The starting design was a 68-residue, three-helix minibinder set against a GCN5-like N-acetyltransferase from Halodesulfurarchaeum.

Target sequence (possibly one domain of the protein): MDIRDATTSDIESIRAVAEAAWRADYPDTLSADTIESGVAHWYGDPVVEMELSNPGTELLVALRDGEIVGFVHGHRAGETGTILRLHVDPAHREAGVETALFDAIEEAFTADGADTLRATVLEANDHVTELYRSRGFEQVDTERTTIDSNQYAEAVYERPA

Starting design: GYTDEEQKQYARDSLERAKQLEEVRGGEEQKERARNAIKKLEELINAPIKSEKSFFRELARIIKSMHQ

A model of the two together, with the target as the first chain:
């Protein structure tokens, strides 16, 4: 399993992983249309292209057998590295892909000088919530996020790097 | 630590990215979130910095809000 920086050629695979993960993680929370709209909004070609040109962006992909099976997206500003989204194709979750992606983005943030890690997750996502807690994160806030004009509670987690 | 000018430069870099995000997003609701982030970043840039910790925590909150 290899972890590397995303390129613009990865955008369609990133969208496919996000869609598969959301369908698995939010079957009673998000409709299929909401998932499609959100993925197109957050990971449309021009949005990802702009993000990859941003020096503060970390967008890492995990590969198995030449296929992208997961990604992590975050941003560092000064002392704080924020994990915005971490998604793994449901078919590959029992292979340590989440741990590898998390370790890689933590290393990227700390190599660039972050001393605080911040992570967000929709409260409905028990799987990713438990992942952050098992990594030593503690909830410090709840915020609202909007997907397709609907409001959702999003937990904010922090940990020293 | 960071100097005040270094801290504000991070906020100015984020402001530039929020403006680019407003331009490239396809939906008016998503453009409005970028505009709200632009306003908050301008306020953060123009205010006295109370502490490094509070500054970067607020900056991280704004950065997250513009990626919604």
């Amino acid at each position: 399993m290899d972890i590397r920086d995303a390129t613009t050629s990865d955008i369609e695979s990133i969208r496919a992983v996000a869609e598969a993960a959301w369908r698995a993680d939010y079957p009673d929370t998000l409709s299929a249309d909401t998932i499609e709209s959100g993925v197109a909004h957050w990971y449309g070609d021009p949005v990802v292209e702009m993000e990859l040109s941003n020096p503060g962006t970390e967008l890492l992909v995990a590969l198995r057998d030449g296929e992208i099976v997961g990604f992590v997206h975050g941003h560092r500003a000064g002392e704080t590295g924020t994990i915005l989204r971490l998604h793994v194709d449901p078919a590959h979750r029992e292979a340590g892909v989440e741990t590898a992606l998390f370790d890689a983005i933590e290393e990227a943030f700390t190599a660039d000088g972050a001393d605080t890690l911040r992570a967000t997750v929709l409260e409905a996502n028990d799987h990713v919530t438990e992942l952050y807690r098992s990594r030593g994160f503690e909830q410090v806030d709840t915020e609202r996020t909007t997907i397709d004009s609907n409001q959702y509670a999003e937990a904010v987690y922090e940990r020293p790097a | 630590g960071y100097t005040d000018e270094e801290q504000k430069q991070y906020a100015r870099d984020s402001l530039e990215r929020a403006k680019q995000l407003e331009e490239v997003r396809g939906g008016e609701e998503q453009k409005e979130r970028a505009r709200n982030a632009i306003k908050k970043l301008e306020e953060l840039i123009n205010a006295p910095i109370k502490s490094e910790k509070s500054f970067f925590r607020e900056l991280a909150r704004i950065i997250k809000s513009m990626h919604q």

The binder's first helix lay along the target's Val47, Met50 and Asn54, and its second reached His41 and the region from Thr146 to Ser149. Its third crossed the target's strands, from the turn at Ala77 to Glu79 toward Leu84. All structures and effects on binding described here were computed, not measured. Each step changed the working design, the best so far; substituted residues are always the binder's, and their contact partners the target's.

The first step was Tyr10→Leu in helix 1, where the tyrosine packed against the target's Ala77 and Gly78. The modelled interface deteriorated sharply, and no reliable pose emerged. Such small target residues offer a shallow surface, which a broad ring may cover better than a shorter, branched chain.

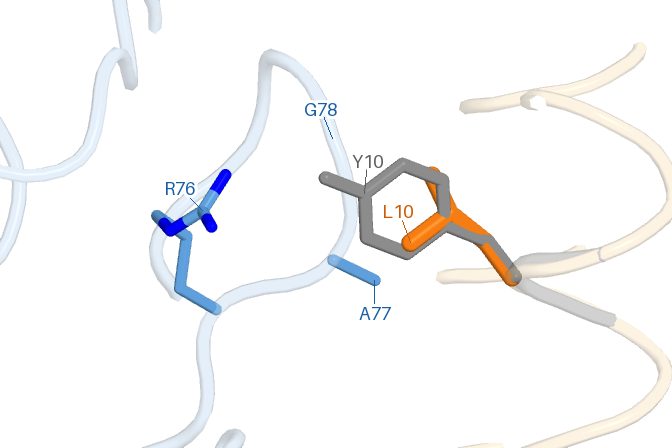
Tyr10→Leu laid onto the earlier pose near Ala77 and Gly78, with the old side chain gray, the new one orange and target residues blue. In every panel, a dashed line is a polar contact in that particular model; the text counts only contacts that most of the models share.

Phe56→Tyr added a hydroxyl to a helix 3 ring resting on the target's Ala77, Gly78 and Glu79. This brought a large deterioration, and the binder could not be placed with confidence. The turn may have left the hydroxyl without room or a hydrogen-bonding partner.

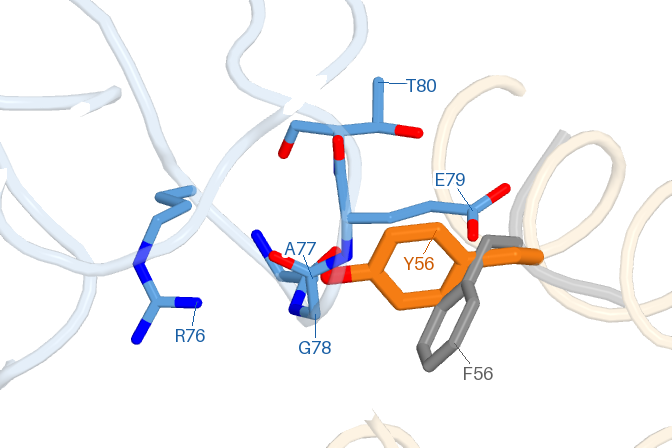
Phe56→Tyr laid onto the earlier pose, beside Ala77, Gly78 and Glu79.

Gln68→Ile changed the binder's last residue, which touched and hydrogen-bonded to the target's Thr145 and made a backbone hydrogen bond with His41. The modelled interface improved greatly, and this became the working design. Isoleucine packed against Trp22, Trp42, Arg85 and Ile147, and took over from the binder's His67 a backbone hydrogen bond with Arg85. Nearby, the binder's Arg25 gained contact with Trp42, while its Glu29 left Ser149 for Ile147 and the backbone of Asp148. Burying a nonpolar side chain in this largely hydrophobic pocket probably drove the gain.

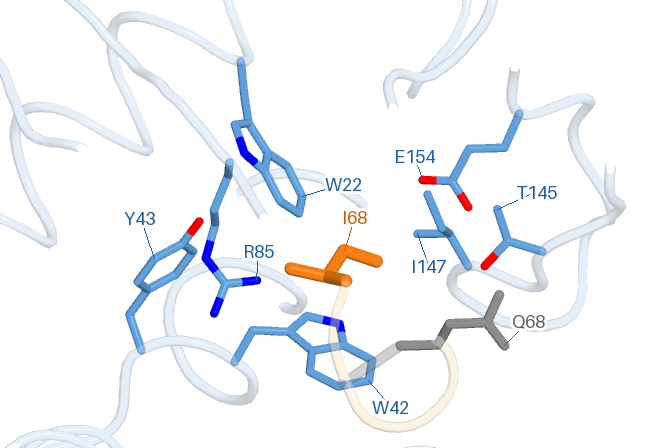
Gln68→Ile among Trp22, Trp42, Arg85, Thr145 and Ile147.

Arg17→Val and Leu59→Lys came together. In the working design, Arg17 lay against the target's Met50 and Asn54, hydrogen-bonded to the Met50 backbone and formed a salt bridge with Glu51; Leu59 touched Ala77. The modelled interface deteriorated badly, leaving no dependable pose. Valine's short reach or lysine's charge at a nonpolar contact could each have been responsible.

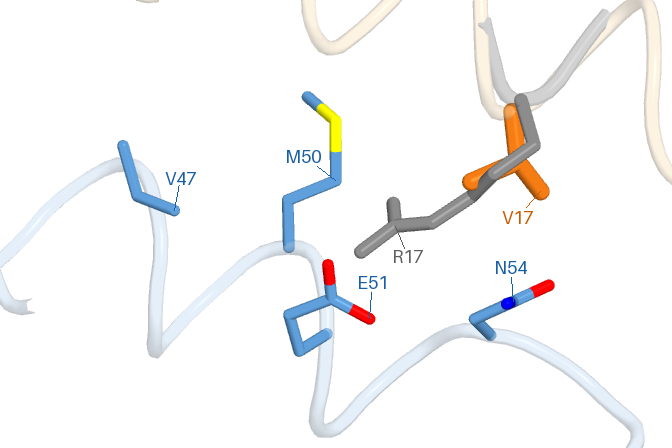
Arg17→Val laid onto the earlier pose, near Met50, Glu51 and Asn54.

The next step paired Glu29→Lys in helix 2 with Arg57→Asn in helix 3. Glu29 packed on the target's Thr146 and Ile147 and hydrogen-bonded to the backbone of Asp148, despite sharing that residue's charge. Arg57 formed a salt bridge with Glu158. A steep deterioration followed. Lys29 gained a salt bridge with Asp148 and a hydrogen bond with Ser149, but Asn57 only grazed Arg118 and Glu158, and the binder's Arg25, Gln30 and Arg33 all lost Trp42. That lost packing may have outweighed the better charge pairing, though neither substitution could be blamed alone.

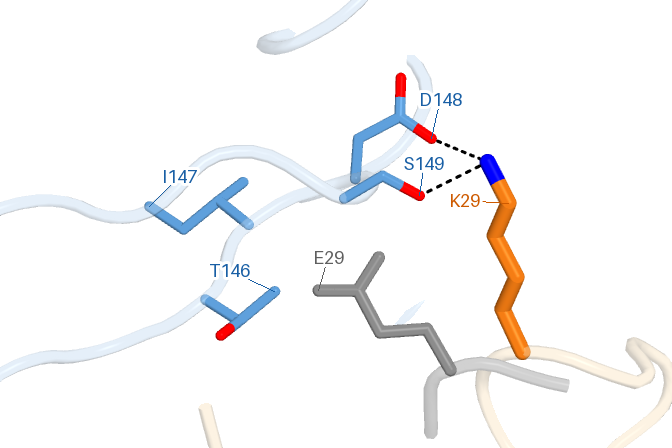
Glu29→Lys beside Thr146, Ile147, Asp148 and Ser149.

Ile63→Phe enlarged a helix 3 residue that lay against the target's His75. The modelled interface deteriorated severely. The binder adopted a different pose, with Phe63 on Met50, suggesting that the original arrangement did not readily accommodate the ring in this sequence background.

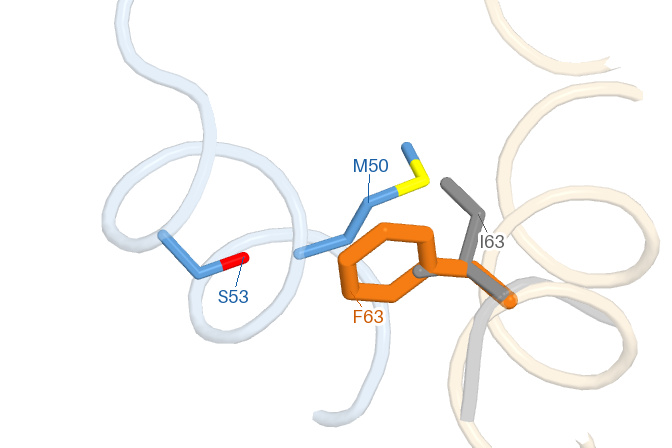
Ile63→Phe near Met50 and Ser53, with the old binder laid onto the new pose.

Phe56→Ser removed the ring covering the target's Ala77, Gly78 and Glu79. The modelled interface deteriorated, though less than with tyrosine. Serine touched Glu79 and hydrogen-bonded to Thr80, and the binder's Tyr2 and Glu52 also came against Glu79. These contacts apparently could not replace the ring's packing on Ala77 and Gly78.

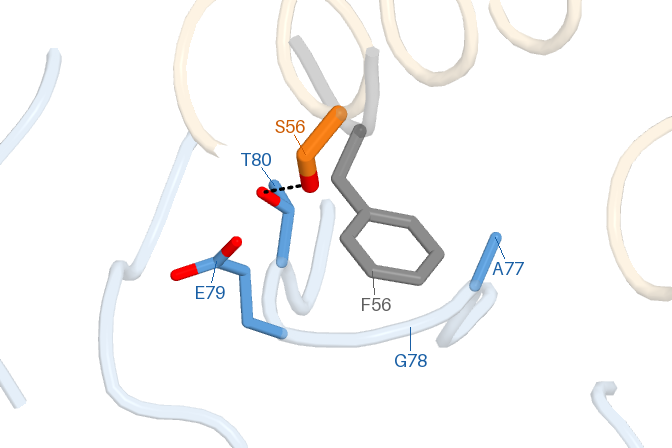
Phe56→Ser beside Ala77, Gly78, Glu79 and Thr80.

Glu52→His was combined with His67→Asn. Glu52, in helix 3, sat near the like-charged Glu79 of the target, while His67, in the tail, hydrogen-bonded to Glu51 and packed on Leu84. The result was a major deterioration. In an altered pose, His52 merely brushed Ser149 and Asn67 had no consistent partner. Losing the histidine's hold near the tail was a plausible cause, but either substitution could have contributed.

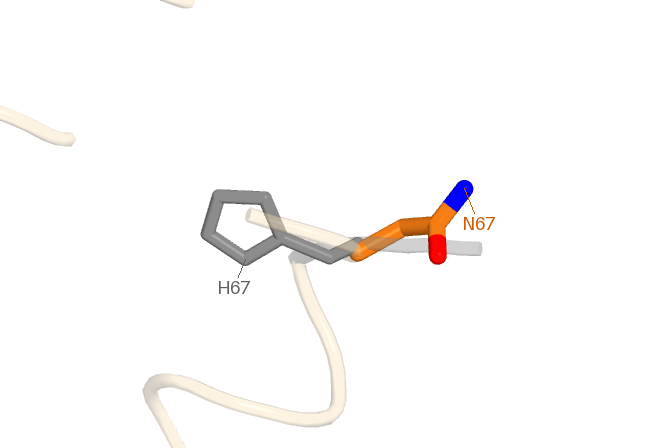
His67→Asn, with the old binder laid onto the new pose and no target residue close enough to draw.

Leu21→Phe and Arg25→Lys altered a helix 1 contact with the target's Met50 and a loop contact with Trp42, respectively. The modelled interface was essentially unchanged, so neither was kept. Phe21 stayed on Met50, and Lys25 moved to Pro46. The binder's Tyr2 and Ala60 picked up Glu79 and Arg118, while its Gln30 lost His41. The substitutions may both have been tolerated, or their effects may have cancelled.

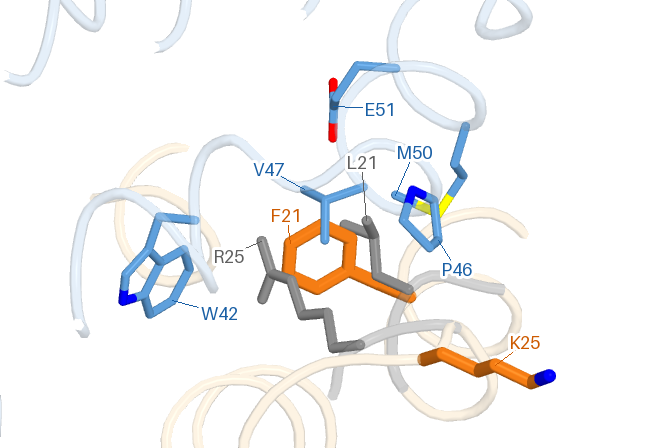
Leu21→Phe and Arg25→Lys near Trp42, Pro46 and Met50.

Leu21→Val shortened the same side chain on the target's Met50. Here the modelled interface deteriorated. Valine still touched Met50, so the contacts alone did not explain the loss. It may have packed less fully than leucine or phenylalanine, and its branching near the backbone is less suited to a helix.

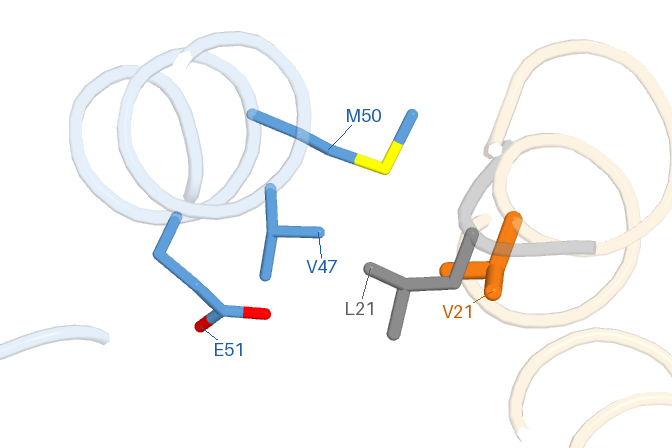
Leu21→Val beside Val47, Met50 and Glu51.

Glu52→Trp replaced the acid near the target's Glu79 with a large neutral ring. The modelled interface deteriorated heavily, and no trustworthy placement was found. Any benefit from removing the repulsion was perhaps overwhelmed by bulk beside the turn.

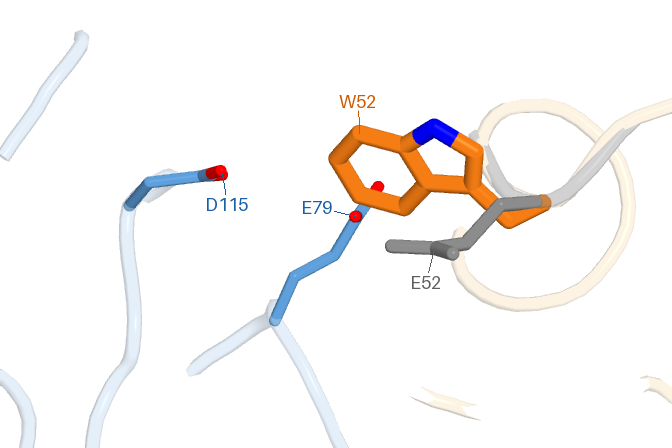
Glu52→Trp laid onto the earlier pose, near Glu79 and Asp115.

Tyr10→Glu and Glu29→Arg changed the ring on the target's Ala77 and Gly78 and the acid beside Thr146, Ile147 and Asp148. Deterioration was again large, with no credible pose. Losing the ring might have been enough, as the Tyr10→Leu result suggested, so the arginine could not be judged separately.

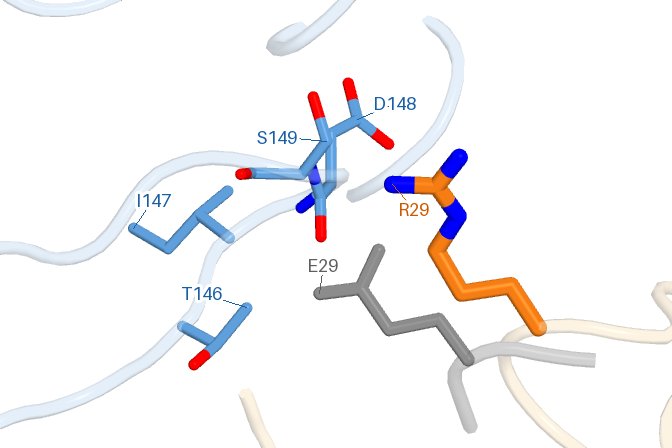
Glu29→Arg near Thr146, Ile147, Asp148 and Ser149.

Ala60→Tyr was made alongside His67→Lys. The alanine, in helix 3, touched the target's Thr80; the histidine contacted Glu51 and Leu84. The modelled interface deteriorated drastically, and the binder's position became uncertain. Tyrosine may have crowded the strands, or lysine may have fitted poorly against Leu84. Both replacements of His67 had come with a second substitution, leaving its importance unresolved.

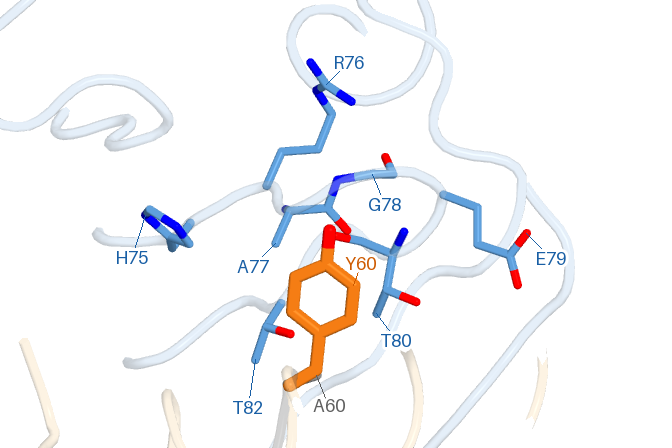
Ala60→Tyr laid onto the earlier pose, near His75, Ala77, Thr80 and Thr82.

Arg17→Gln removed the positive charge from the residue that contacted the target's Met50 and Asn54 and formed a salt bridge with Glu51. The modelled interface improved, and Gln17 joined Ile68 in the working design. Glutamine kept the packing on Met50 and Asn54 and hydrogen-bonded to Glu51, Asn54 and His75, while the binder's Tyr2 gained Glu79. An amide can both donate and accept hydrogen bonds, which probably suited these mixed partners better than arginine's charge.

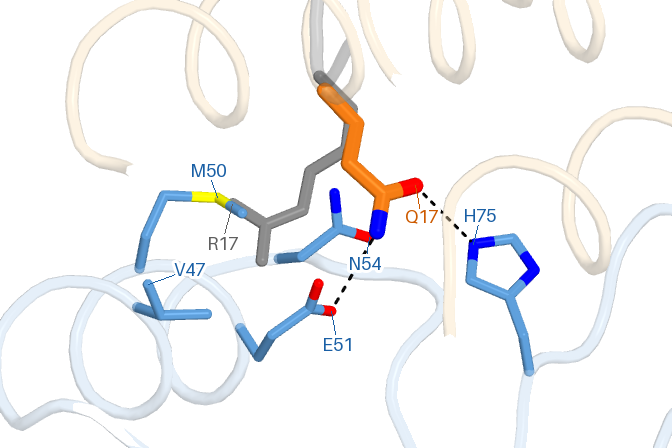
Arg17→Gln among Met50, Glu51, Asn54 and His75.

Glu29→Tyr acted on a residue now packed against the target's Ile147 and still hydrogen-bonded to the Asp148 backbone. The modelled interface deteriorated substantially. Tyrosine lay on Thr146 and Ser149 instead. Although the binder's His67 gained packing on Glu51, its Gln17 lost the bond to His75 and its Val24 lost Pro46 and Val47. Glutamate's grip on this loop seemed to help seat the whole binder, a reading consistent with the lysine and arginine variants.

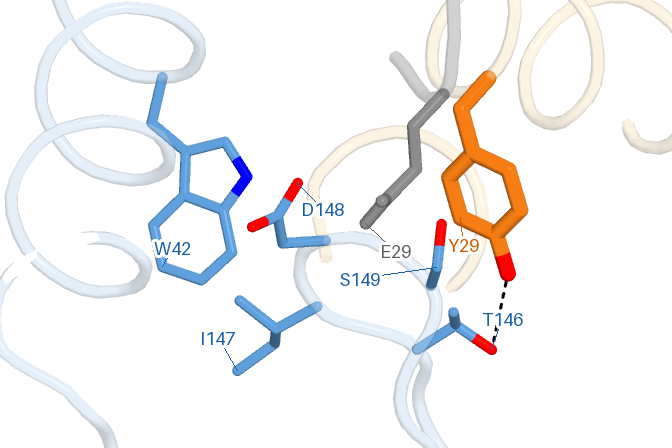
Glu29→Tyr beside Thr146, Ile147, Asp148 and Ser149.

Gln17→Tyr was then combined with Ile63→Phe. Gln17 packed on the target's Met50 and Asn54 and hydrogen-bonded to Glu51, Asn54 and His75, and Ile63 also touched His75. The modelled interface improved, and both substitutions entered the working design. Tyr17 packed against Met50, Glu51 and Asn54 without glutamine's hydrogen bonds, while Phe63 covered His75 and Leu84. The binder's His67 lost its bond to Glu51; its Lys64 moved away from the like-charged Arg85, while its Arg57 approached the like-charged Arg118. Broader packing may have repaid the lost bonds. Phe63 had fared badly alongside Arg17, so its effect probably depended on position 17, but neither ring could be given sole credit.

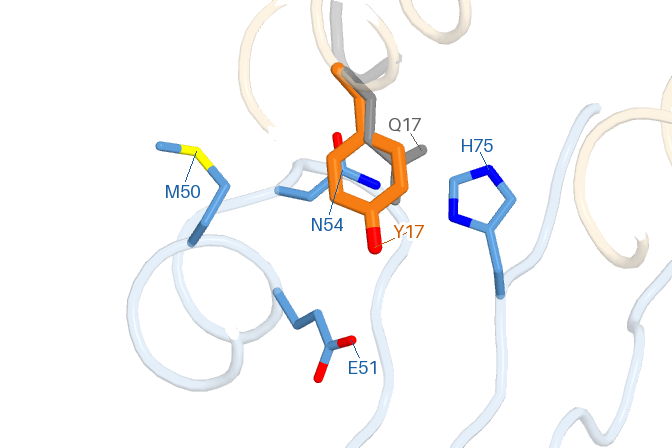
Gln17→Tyr beside Met50, Glu51, Asn54 and His75.

Glu52→Ser put a small neutral residue in place of the acid near the target's Glu79. The modelled interface held about level, and the substitution was not kept. Serine hydrogen-bonded to Glu79, and the binder's Glu29 regained Thr146. With the tryptophan and histidine variants, this suggested that size mattered more here than the charge repulsion.

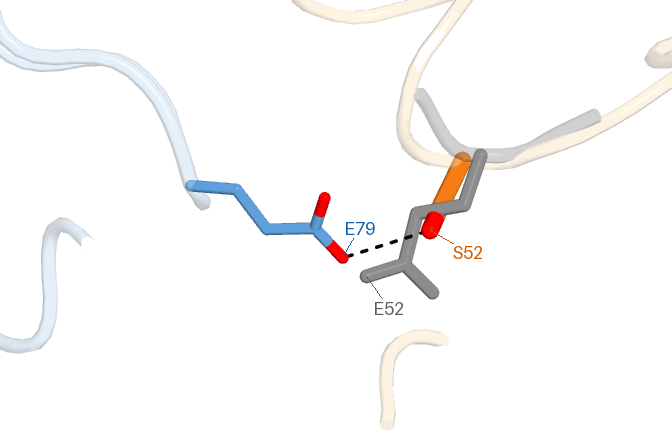
Glu52→Ser beside Glu79.

The best design overall carried Arg17→Tyr, Ile63→Phe and Gln68→Ile. Its modelled interface was confidently predicted and greatly improved over the start.

Final design: GYTDEEQKQYARDSLEYAKQLEEVRGGEEQKERARNAIKKLEELINAPIKSEKSFFRELARIFKSMHI

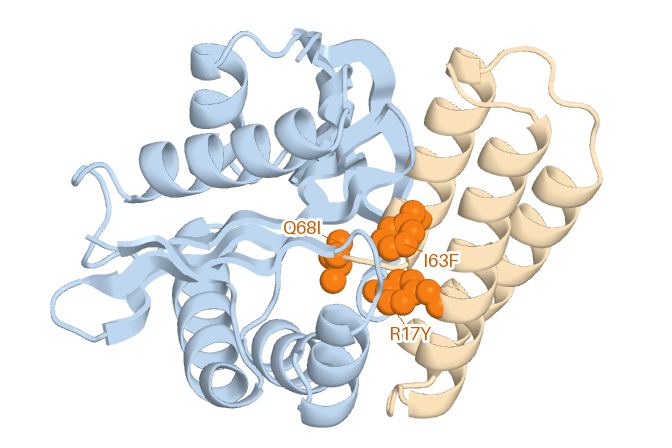
The final complex, with the target pale blue, the binder pale orange and side chains that differ from the start as orange spheres.

For this target, the predictions favored above all a hydrophobic residue, isoleucine, at binder position 68, tucked among the target's Trp22, Trp42 and Ile147. They favored keeping the binder's Tyr10 and Phe56 over the target's turn at Ala77 and Gly78, where even an added hydroxyl on Phe56 was costly. Against the target's Met50, binder position 21 preferred leucine to valine and appeared to tolerate phenylalanine. Position 17 did better with a neutral residue long enough to reach the target's Asn54: glutamine, or better still tyrosine paired with Phe63 over the target's His75 and Leu84. The binder's Glu29 was best left on the target's loop at Ile147 and Asp148, and on weaker evidence its His67 was worth keeping against Leu84.

The predictions argued against bulk at binder position 52, possibly also at 60, and against introducing Phe63 while Arg17 remained. They also gave little reward for simply removing like-charge neighbors, generally favoring close packing over an extra salt bridge or hydrogen bond.